The target is a cellulose binding domain-containing protein from Streptomyces chartreusis.

Target sequence: MALSGAAAVTATIALLASSASAATTTDTAAAACDASKVKVSVSPLSSASRGGHTVNFVIDNQSDCATTGWLIEWDRPANITDTGAFYMQLTKKGNHYTFTGQIDSVVPAHSNTTTYPVYGKYTGSYTNPKNLKVTPQF

Starting binder sequence: NNFTFEQHKKIRQAQADILEVVMADPDKKYTAEEAFDLVLKAKKKNGLTKEEAVEVNAGMAHPVFGLSEEEKQEVIERLKKQ

Co-folded model of the target and the binder:
């Protein structure tokens, strides 16, 4: 999570607070914005055949807050590429991809029906994204 | 674009439906008629307005269907007329 790690360092001056402050802040704001309740998965409607694939990411936000942004990250083996997304930024560094919401950055609290398609190509055998992770912003 | 969250969700679902078809043959280039037929089917399935269907095409015309700018505009005109 190079992007998220760097952004977290710069964005969260709250880190200037000790680790104990984070726990105290959790007591005050925890009911609202718990990042650990935001998950990402690949929908079973995702498909791959004949050298093309589509991955449909589902963001399941079971926190009490709507997101104001999100970042999905994953890895691909060399034989699989992701080349497109709609209204969102997809970047690649080596075999690592990052995918951020732009105008579609709001995932409502307690929502699990939001889908984000990415498409691309492959040779040989297809496998789903590996090391899949979501980092929400609140 | 000034679409709501729910409108964007439907647009993305329509695009996903089209991608399922298109990415089964990823090197195929589409004619304007073929692209229009796919967008129209996705519009009907997902209950999109004309404006929302135009947006589906805007994201897909060049990179997914391989349409020229002229062909992209032809699809838009057909969608407006239905």
């Amino acid at each position: 999570m190079a992007l998220s790690g760097a952004a977290a360092v710069t964005a969260t001056i709250a880190l200037l607070a000790s680790s104990a402050s984070a726990a105290t802040t959790t007591d005050t704001a925890a009911a609202a914005c718990d990042a650990s309740k935001v998950k990402v998965s690949v929908s079973p409607l995702s498909s791959a055949s004949r050298g093309g694939h589509t991955v449909n990411f589902v963001i399941d936000n079971q926190s009490d807050c709507a997101t104001t942004g999100w970042l999905i990250e994953w890895d691909r083996p060399a034989n699989i590429t992701d080349t497109g997304a709609f209204y969102m930024q997809l970047t690649k560094k080596g075999n690592h991809y990052t995918f951020t919401g732009q105008i579609d950055s709001v995932v409502p609290a307690h929502s699990n029906t939001t889908t984000y398609p990415v498409y691309g190509k492959y040779t040989g055998s297809y496998t789903n994204p590996k090391n899949l992770k979501v980092t929400p912003q609140f | 674009n000034n679409f709501t969250f729910e409108q964007h969700k439907k647009i993305r679902q329509a695009q996903a439906d089209i991608l399922e078809v298109v990415m089964a043959d990823p090197d195929k280039k589409y004619t304007a008629e073929e692209a229009f037929d796919l967008v129209l089917k996705a519009k009907k399935k997902n209950g999109l307005t004309k404006e929302e269907a135009v947006e589906v095409n805007a994201g897909m015309a060049h990179p997914v269907f391989g349409l020229s700018e002229e062909e992209k505009q032809e699809v838009i005109e057909r969608l407006k007329k239905q």

All structures and outcomes here are computed predictions, not measurements.

Trial 1 changes proline 63 to isoleucine in the binder's third helix, where the proline only grazes target Tyr119. Is this predicted to strengthen the binder's hold?

Result: No, predicted binding gets weaker, and the starting design remains the running best. Ile63 makes a backbone hydrogen bond to target Tyr119, and binder Met23 gains contact with target Thr54. These gains do not explain the decline.

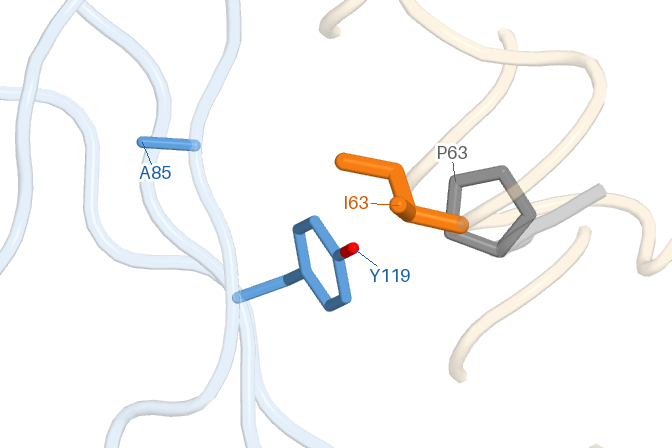
Proline 63 to isoleucine near target Ala85 and Tyr119, with the old side chain gray, the new one orange and target residues blue. These views use one predicted model apiece and draw its polar contacts as dashes; the text counts only contacts that most of the models share.

Trial 2 changes phenylalanine 5 to glutamine, glutamine 15 to methionine and alanine 24 to aspartate in the binder's first helix, plus proline 26 to alanine in the following loop. On the target, Phe5 lies against Val106 and Pro108, Gln15 meets Phe86, Ala24 brushes Ser49 and Arg50, and Pro26 touches Gly52. Might this variant be expected to bind more poorly?

Result: Yes, far poorer binding is expected, so it is dropped. Met15 adds target Tyr87, Asp24 forms a salt bridge with target Arg50, and Ala26 meets target Lys121, but Gln5 only skims target Asp104. Losing the phenylalanine's nonpolar contacts may outweigh the gains, though no mutation is isolated.

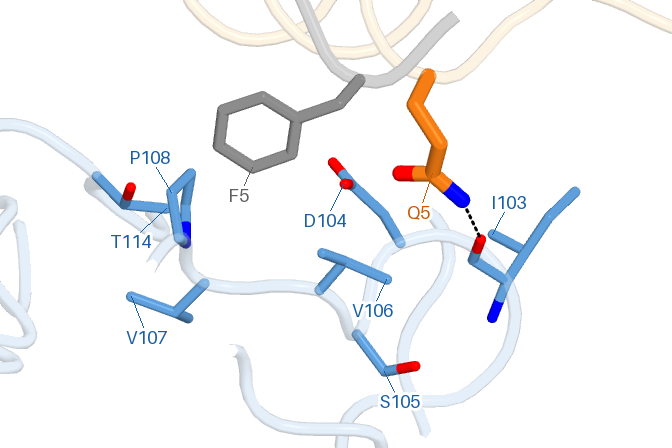
Phenylalanine 5 to glutamine near target Asp104, Val106 and Pro108.

Trial 3 changes methionine 23 to tyrosine. This first-helix methionine nestles against Gly52, His53, Tyr119 and Gly120 on the target's strands. Is the mutation expected to enhance or reduce affinity?

Result: It is expected to reduce affinity greatly and is discarded. The prediction finds no reliable placement for the binder. A flexible methionine may follow this surface in a way that a rigid ring cannot.

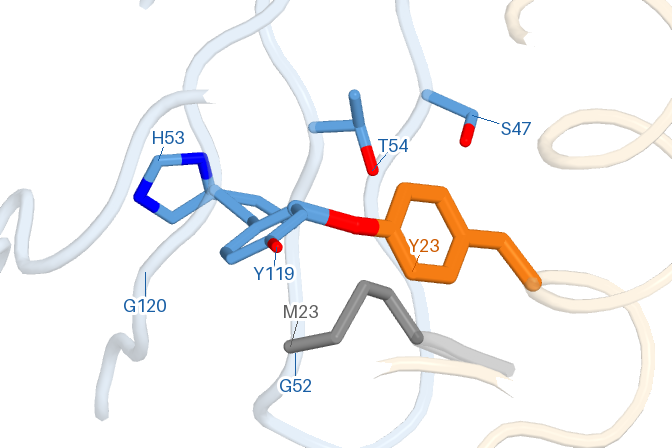
Methionine 23 to tyrosine beside target Gly52, His53, Tyr119 and Gly120.

Trial 4 changes arginine 12 to alanine in the first helix. The arginine forms a salt bridge with target Asp104, hydrogen-bonds to the backbone of target Thr115, and rests against target Tyr116 and Pro117. True or false: compared with the running best, predicted binding changes very little.

Result: False; predicted binding deteriorates sharply, and Arg12 stays. The binder no longer docks convincingly. Alanine offers no charge, little reach and no side-chain hydrogen bonds, so an anchor has probably been removed.

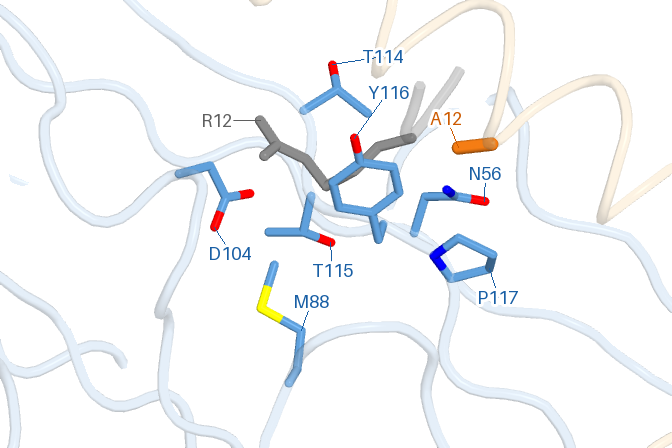
Arginine 12 to alanine near target Asp104, Thr115, Tyr116 and Pro117.

Trial 5 changes alanine 24 to glutamine and aspartate 27 to proline. Ala24 lightly touches target Ser49 and Arg50, while Asp27, in a binder loop, pairs with the opposite charge of target Lys121. Is this a predicted upgrade over the running best?

Result: No, it is a large predicted downgrade and is set aside. No dependable arrangement of the complex emerges. Proline cannot make the salt bridge and may distort the loop, but the glutamine could also be responsible.

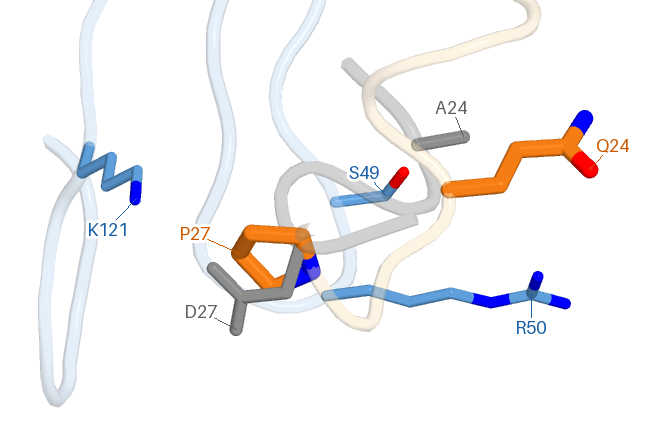
Alanine 24 to glutamine and aspartate 27 to proline near target Ser49, Arg50 and Lys121.

Trial 6 changes leucine 19 to isoleucine and alanine 24 to isoleucine. From the first helix, Leu19 contacts target Thr54, Phe86, Pro117 and Tyr119, while Ala24 skims target Ser49 and Arg50. Does the pair strengthen predicted binding?

Result: No, predicted binding gets much weaker, and neither is kept. Ile19 retains target Thr54 and Tyr119 but loses Phe86 and Pro117, and Ile24 makes no more contact than alanine. Branching closer to the backbone may spoil the fit at position 19, although the two effects cannot be separated.

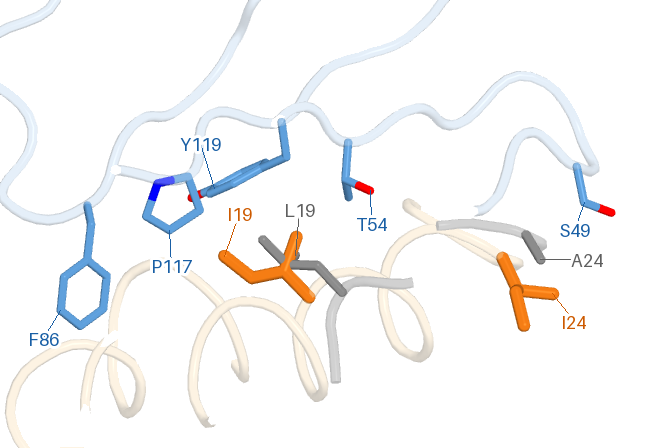
Leucine 19 to isoleucine and alanine 24 to isoleucine near target Ser49, Thr54, Phe86, Pro117 and Tyr119.

Trial 7 changes arginine 12 to lysine, keeping a positive charge where the binder engages target Asp104, Thr115, Tyr116 and Pro117. Might this variant be expected to bind more poorly?

Result: Yes, much poorer binding is expected, and the starting design still stands. As with alanine, the binder's placement becomes uncertain. Charge alone seems insufficient: arginine's longer side chain and flat, branched tip may be needed to hold a carboxylate and a backbone oxygen together.

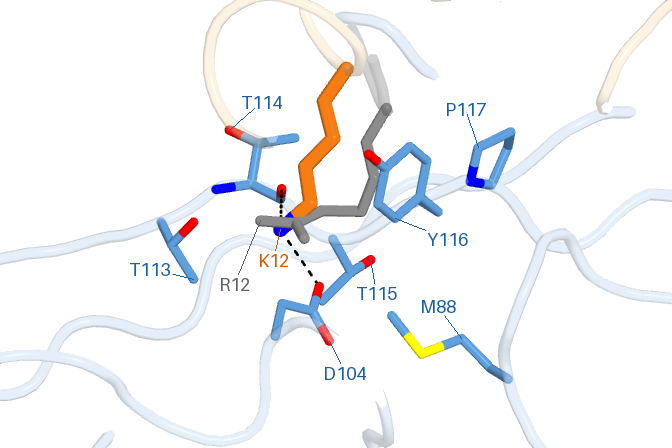
Arginine 12 to lysine near target Asp104, Thr115 and Tyr116.

Trial 8 changes alanine 24 to serine and glycine 59 to leucine. Ala24 grazes target Ser49 and Arg50, and Gly59, in the third helix, scarcely reaches Phe86 and Tyr87 on a target loop. Is the pair expected to enhance or reduce affinity?

Result: It is expected to enhance affinity, and this design becomes the running best. Leu59 settles against both aromatic rings, Ser24 makes a backbone hydrogen bond to target Arg50, and binder His8 gains target Tyr87. Binder Ala16 loses target Pro117, and binder Glu55 its backbone hydrogen bond to target Tyr87. Leucine plausibly fills a nonpolar gap, but the credit belongs to the pair.

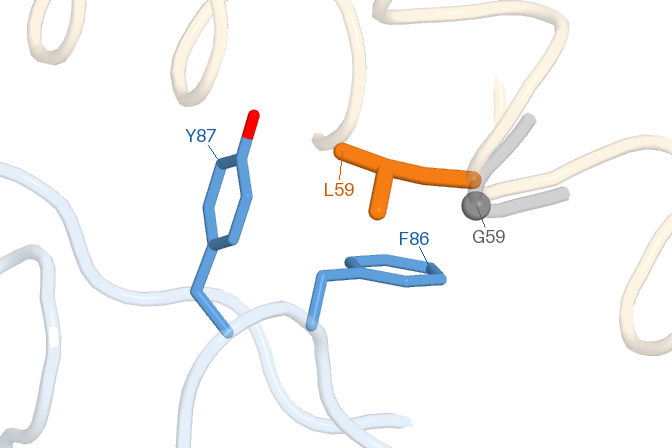
Glycine 59 to leucine beside target Phe86 and Tyr87.

Trial 9 changes arginine 12 to lysine and methionine 23 to leucine. Arg12 holds target Asp104 and the Thr115 backbone, and Met23 lies against target Gly52, His53 and Tyr119. True or false: compared with the running best, predicted binding changes very little.

Result: False; predicted binding deteriorates greatly, and both are rejected. The binder shifts position. Lys12 keeps the salt bridge but hydrogen-bonds to target Thr113 and the Thr114 backbone, while Leu23 leaves the methionine's site for a backbone hydrogen bond to target Ser49. Lysine was already costly alone, so leucine's share is unknown.

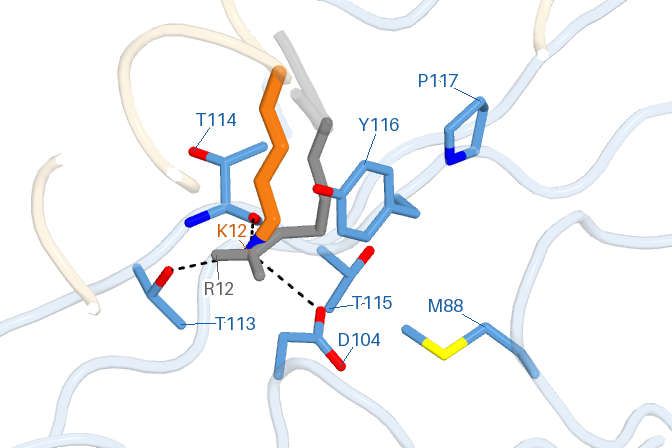
Arginine 12 to lysine near target Asp104, Thr113, Thr114 and Thr115.

Trial 10 changes asparagine 1 to aspartate, histidine 8 to asparagine, lysine 9 to serine and glutamate 20 to lysine. His8 contacts target Tyr87, Ile103 and Asp104, and Lys9 hydrogen-bonds to the target's Thr113 backbone. Asn1 only brushes target Tyr87, as Glu20 does target Ser47 and Thr54. Is this a predicted upgrade?

Result: No, it is a steep predicted downgrade, and the running best stands. Lys20 rests on target Ser47, but Asp1 and Asn8 touch the target only faintly, and Ser9 makes no lasting contact. The shorter side chains at 8 and 9 may fail to span the gap, though neither is tested alone.

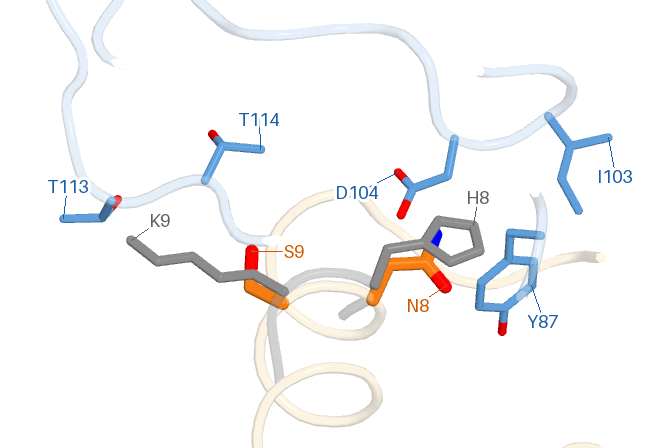
Histidine 8 to asparagine and lysine 9 to serine near target Tyr87, Ile103, Asp104 and Thr113.

Trial 11 changes histidine 8 to arginine, glutamine 15 to isoleucine, proline 26 to isoleucine and valine 56 to isoleucine. On the target, His8 touches Tyr87, Ile103 and Asp104, Gln15 touches Phe86, and Pro26 touches Gly52. Val56, in the third helix, has no consistent contact. Does this set strengthen predicted binding?

Result: Yes, predicted binding strengthens, and all four join the running best. Arg8 keeps the histidine's partners and adds a salt bridge to target Asp104 and a hydrogen bond to the target's Ile103 backbone. Ile15 stays on target Phe86, Ile26 meets target Gly51 and Lys121, and Ile56 remains out of steady contact. The new charge pairing and a nonpolar neighbor for Phe86 could both help, but neither is isolated.

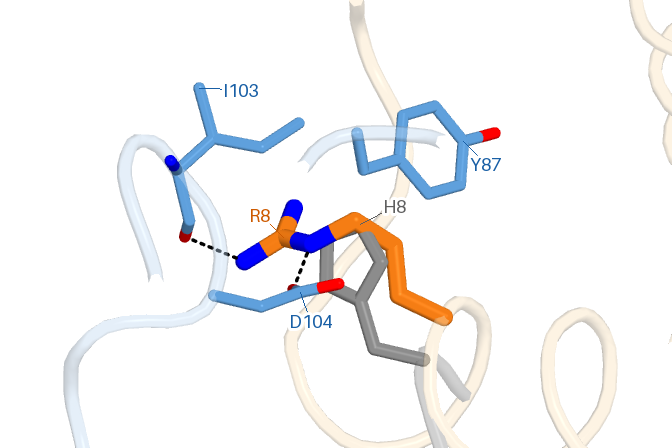
Histidine 8 to arginine beside target Tyr87, Ile103 and Asp104.

Trial 12 changes proline 63 to lysine, at a position that now rests against target Phe86. Might this variant be expected to bind more poorly?

Result: No; predicted binding is similar, and the proline stays. Lys63 preserves the Phe86 contact and hydrogen-bonds to the target's Ala85 backbone. Proline therefore seems dispensable here, although the earlier decline with isoleucine suggests that not every replacement suits.

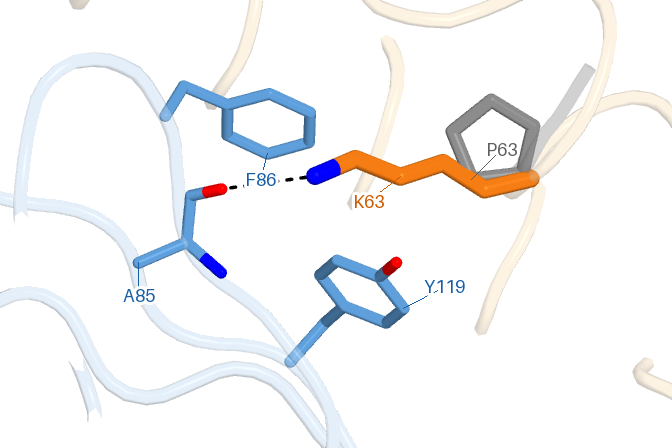
Proline 63 to lysine near target Ala85, Phe86 and Tyr119.

Trial 13 changes methionine 60 to leucine, another third-helix position touching target Phe86. Is it expected to enhance or reduce affinity?

Result: It is expected to do neither, so the running best is unchanged. Leu60 has no steady target contact, but binder Leu19 picks up target Phe86, among other gains and losses. Neighboring side chains may compensate around this ring.

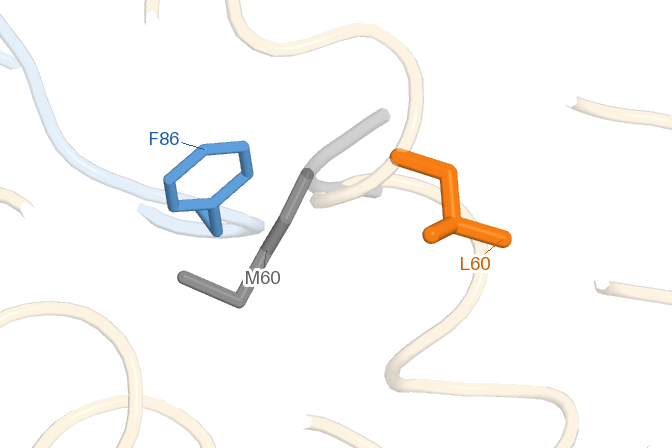
Methionine 60 to leucine near target Phe86.

Trial 14 changes serine 24 to leucine and leucine 59 to tyrosine. Ser24 now only skims target Ser49 and Arg50, while Leu59 sits against target Phe86 and Tyr87. True or false: compared with the running best, predicted binding changes very little.

Result: False; predicted binding deteriorates markedly, and the pair is dropped. Tyr59 still touches both rings, and Leu24 makes a backbone hydrogen bond to target Arg50, but binder Ala16 and Met23 lose target Pro117 and Gly120, respectively. Extra bulk at either site might be responsible; the contacts give no clear answer.

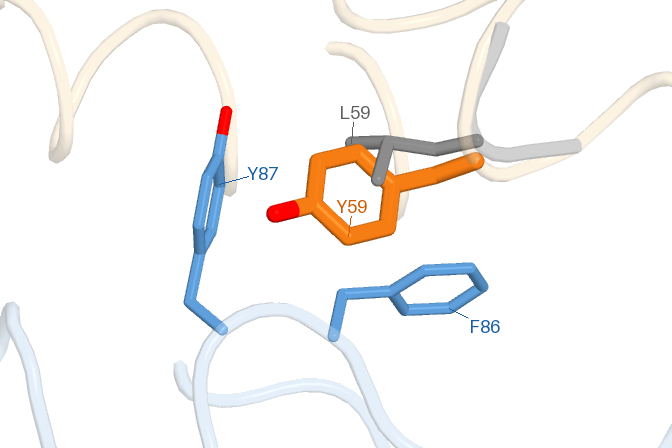
Leucine 59 to tyrosine beside target Phe86 and Tyr87.

Trial 15 changes methionine 23 to arginine, where the methionine lies against target Gly52, Tyr119 and Gly120. Is this a predicted upgrade over the running best?

Result: No, it is a major predicted downgrade, and Met23 stays. Arg23 leaves that site and just grazes target Ser49 and Arg50, while binder Ala16 and Val64 lose target Pro117 and Phe86, respectively. Taken with the tyrosine result, this suggests a site suited to a slim, flexible, uncharged side chain.

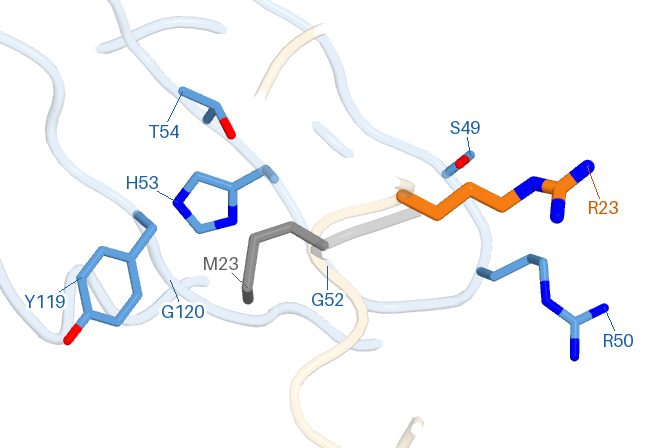
Methionine 23 to arginine near target Ser49, Arg50, Gly52, Tyr119 and Gly120.

Trial 16 changes arginine 8 to tyrosine, isoleucine 11 to phenylalanine, methionine 23 to glutamine and valine 64 to isoleucine. On the target, Arg8 engages Tyr87, Ile103 and Asp104, Ile11 touches Tyr87, Met23 covers Gly52, Tyr119 and Gly120, and Val64 meets Phe86 and Tyr119. Does this set strengthen predicted binding?

Result: No, predicted binding gets far weaker, and none is kept. The binder cannot be placed with confidence. Removing a salt bridge and making position 23 polar are both plausible causes, but any of the four could contribute.

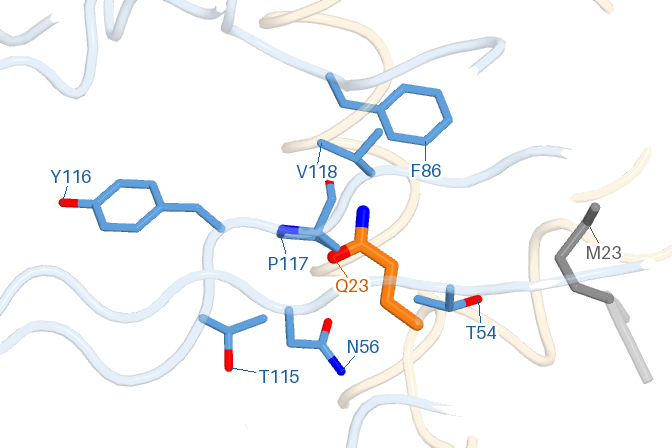
Methionine 23 to glutamine, with the variant laid onto the earlier design's pose, near target Thr54, Phe86, Tyr116 and Pro117.

Trial 17 changes asparagine 57 to phenylalanine, at a third-helix position with no consistent target contact. Might this variant be expected to bind more poorly?

Result: No; it is predicted to bind better and becomes the running best. Phe57 makes no steady target contact either. Binder Ile15 gains target Pro117 and Ser24 forms a backbone hydrogen bond to target Ser49, while binder Arg12 and Met23 lose target Pro117 and Gly120, respectively. The benefit is presumably indirect, perhaps through packing within the binder.

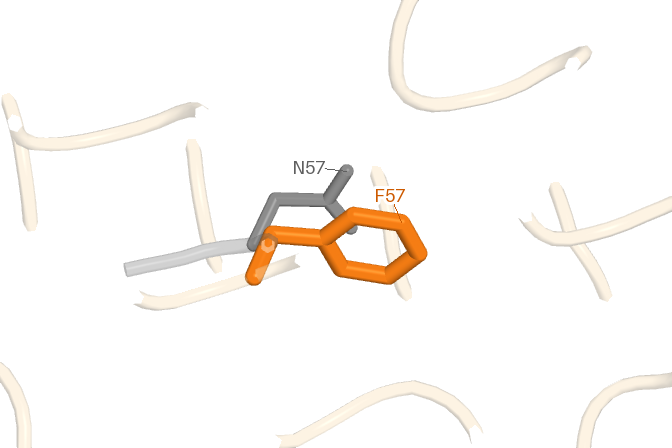
Asparagine 57 to phenylalanine, with no target residue close enough to be drawn.

Trial 18 changes leucine 19 to glutamine and isoleucine 56 to leucine. Leu19 touches target Tyr119, and Ile56 now reaches target Tyr87. Is the pair expected to enhance or reduce affinity?

Result: It is expected to reduce affinity greatly and is discarded. Gln19 stays on Tyr119, but Leu56 loses steady contact, and binder Phe5, Gln13 and Ile15 lose contacts with target Pro108, Thr115 and Tyr87, respectively. As the isoleucine variant also hinted, position 19 may need leucine's shape and nonpolar character, though it never changes alone.

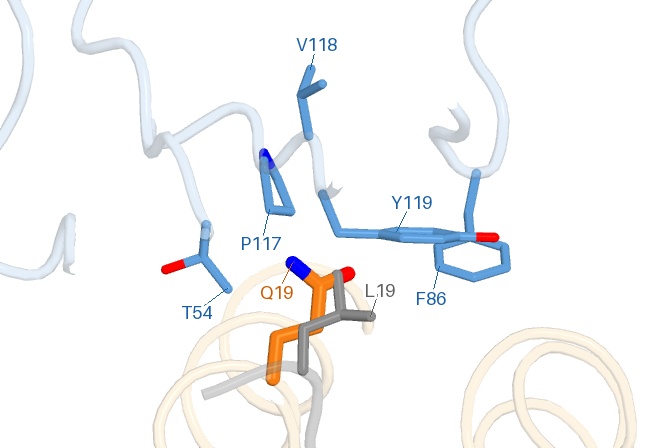
Leucine 19 to glutamine near target Thr54, Phe86, Pro117 and Tyr119.

The overall best is the design from trial 17, which has a confidently modelled interface and is predicted to bind far better than the start. It carries Ser24 and Leu59 from trial 8, Arg8, Ile15, Ile26 and Ile56 from trial 11, and Phe57.

Final binder sequence: NNFTFEQRKKIRQAIADILEVVMSDIDKKYTAEEAFDLVLKAKKKNGLTKEEAVEIFALMAHPVFGLSEEEKQEVIERLKKQ

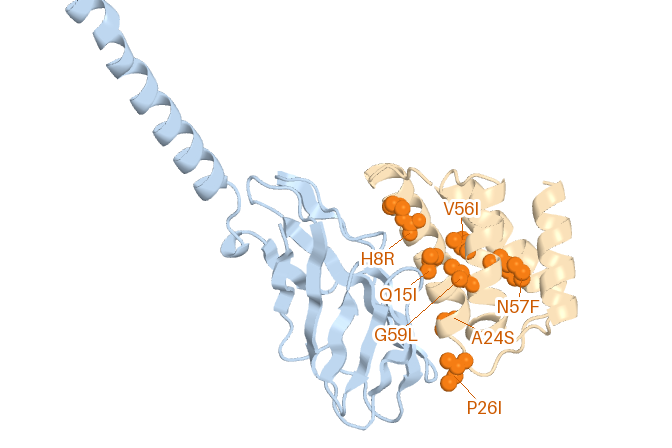
The whole final complex, with the target pale blue, the binder pale orange and side chains that differ from the start as orange spheres.

The predictions favor arginines at binder positions 8 and 12, both paired with target Asp104. The evidence is firmest at 12, where arginine also holds the target's Thr115 backbone and neither alanine nor lysine substitutes.

They also favor nonpolar cover for target Phe86 and Tyr87, supplied by binder Ile11, Ile15, Ile56, Leu59, Met60, Pro63 and Val64, with some latitude at 60 and 63. Binder Leu19 and the flexible Met23 suit the strand surface around target Tyr119, and binder Phe5 suits target Val106 and Pro108. Outside the contact surface, phenylalanine is preferred to asparagine at 57.

The clearest things to avoid are replacing Arg12, putting tyrosine or arginine at 23, and putting isoleucine at 63. With less certainty, because these changes come only in combination, the predictions also disfavor polar residues at 5 and 19, isoleucine at 19, shortened side chains at 8 and 9, anything larger than serine at 24, proline at 27 and tyrosine at 59.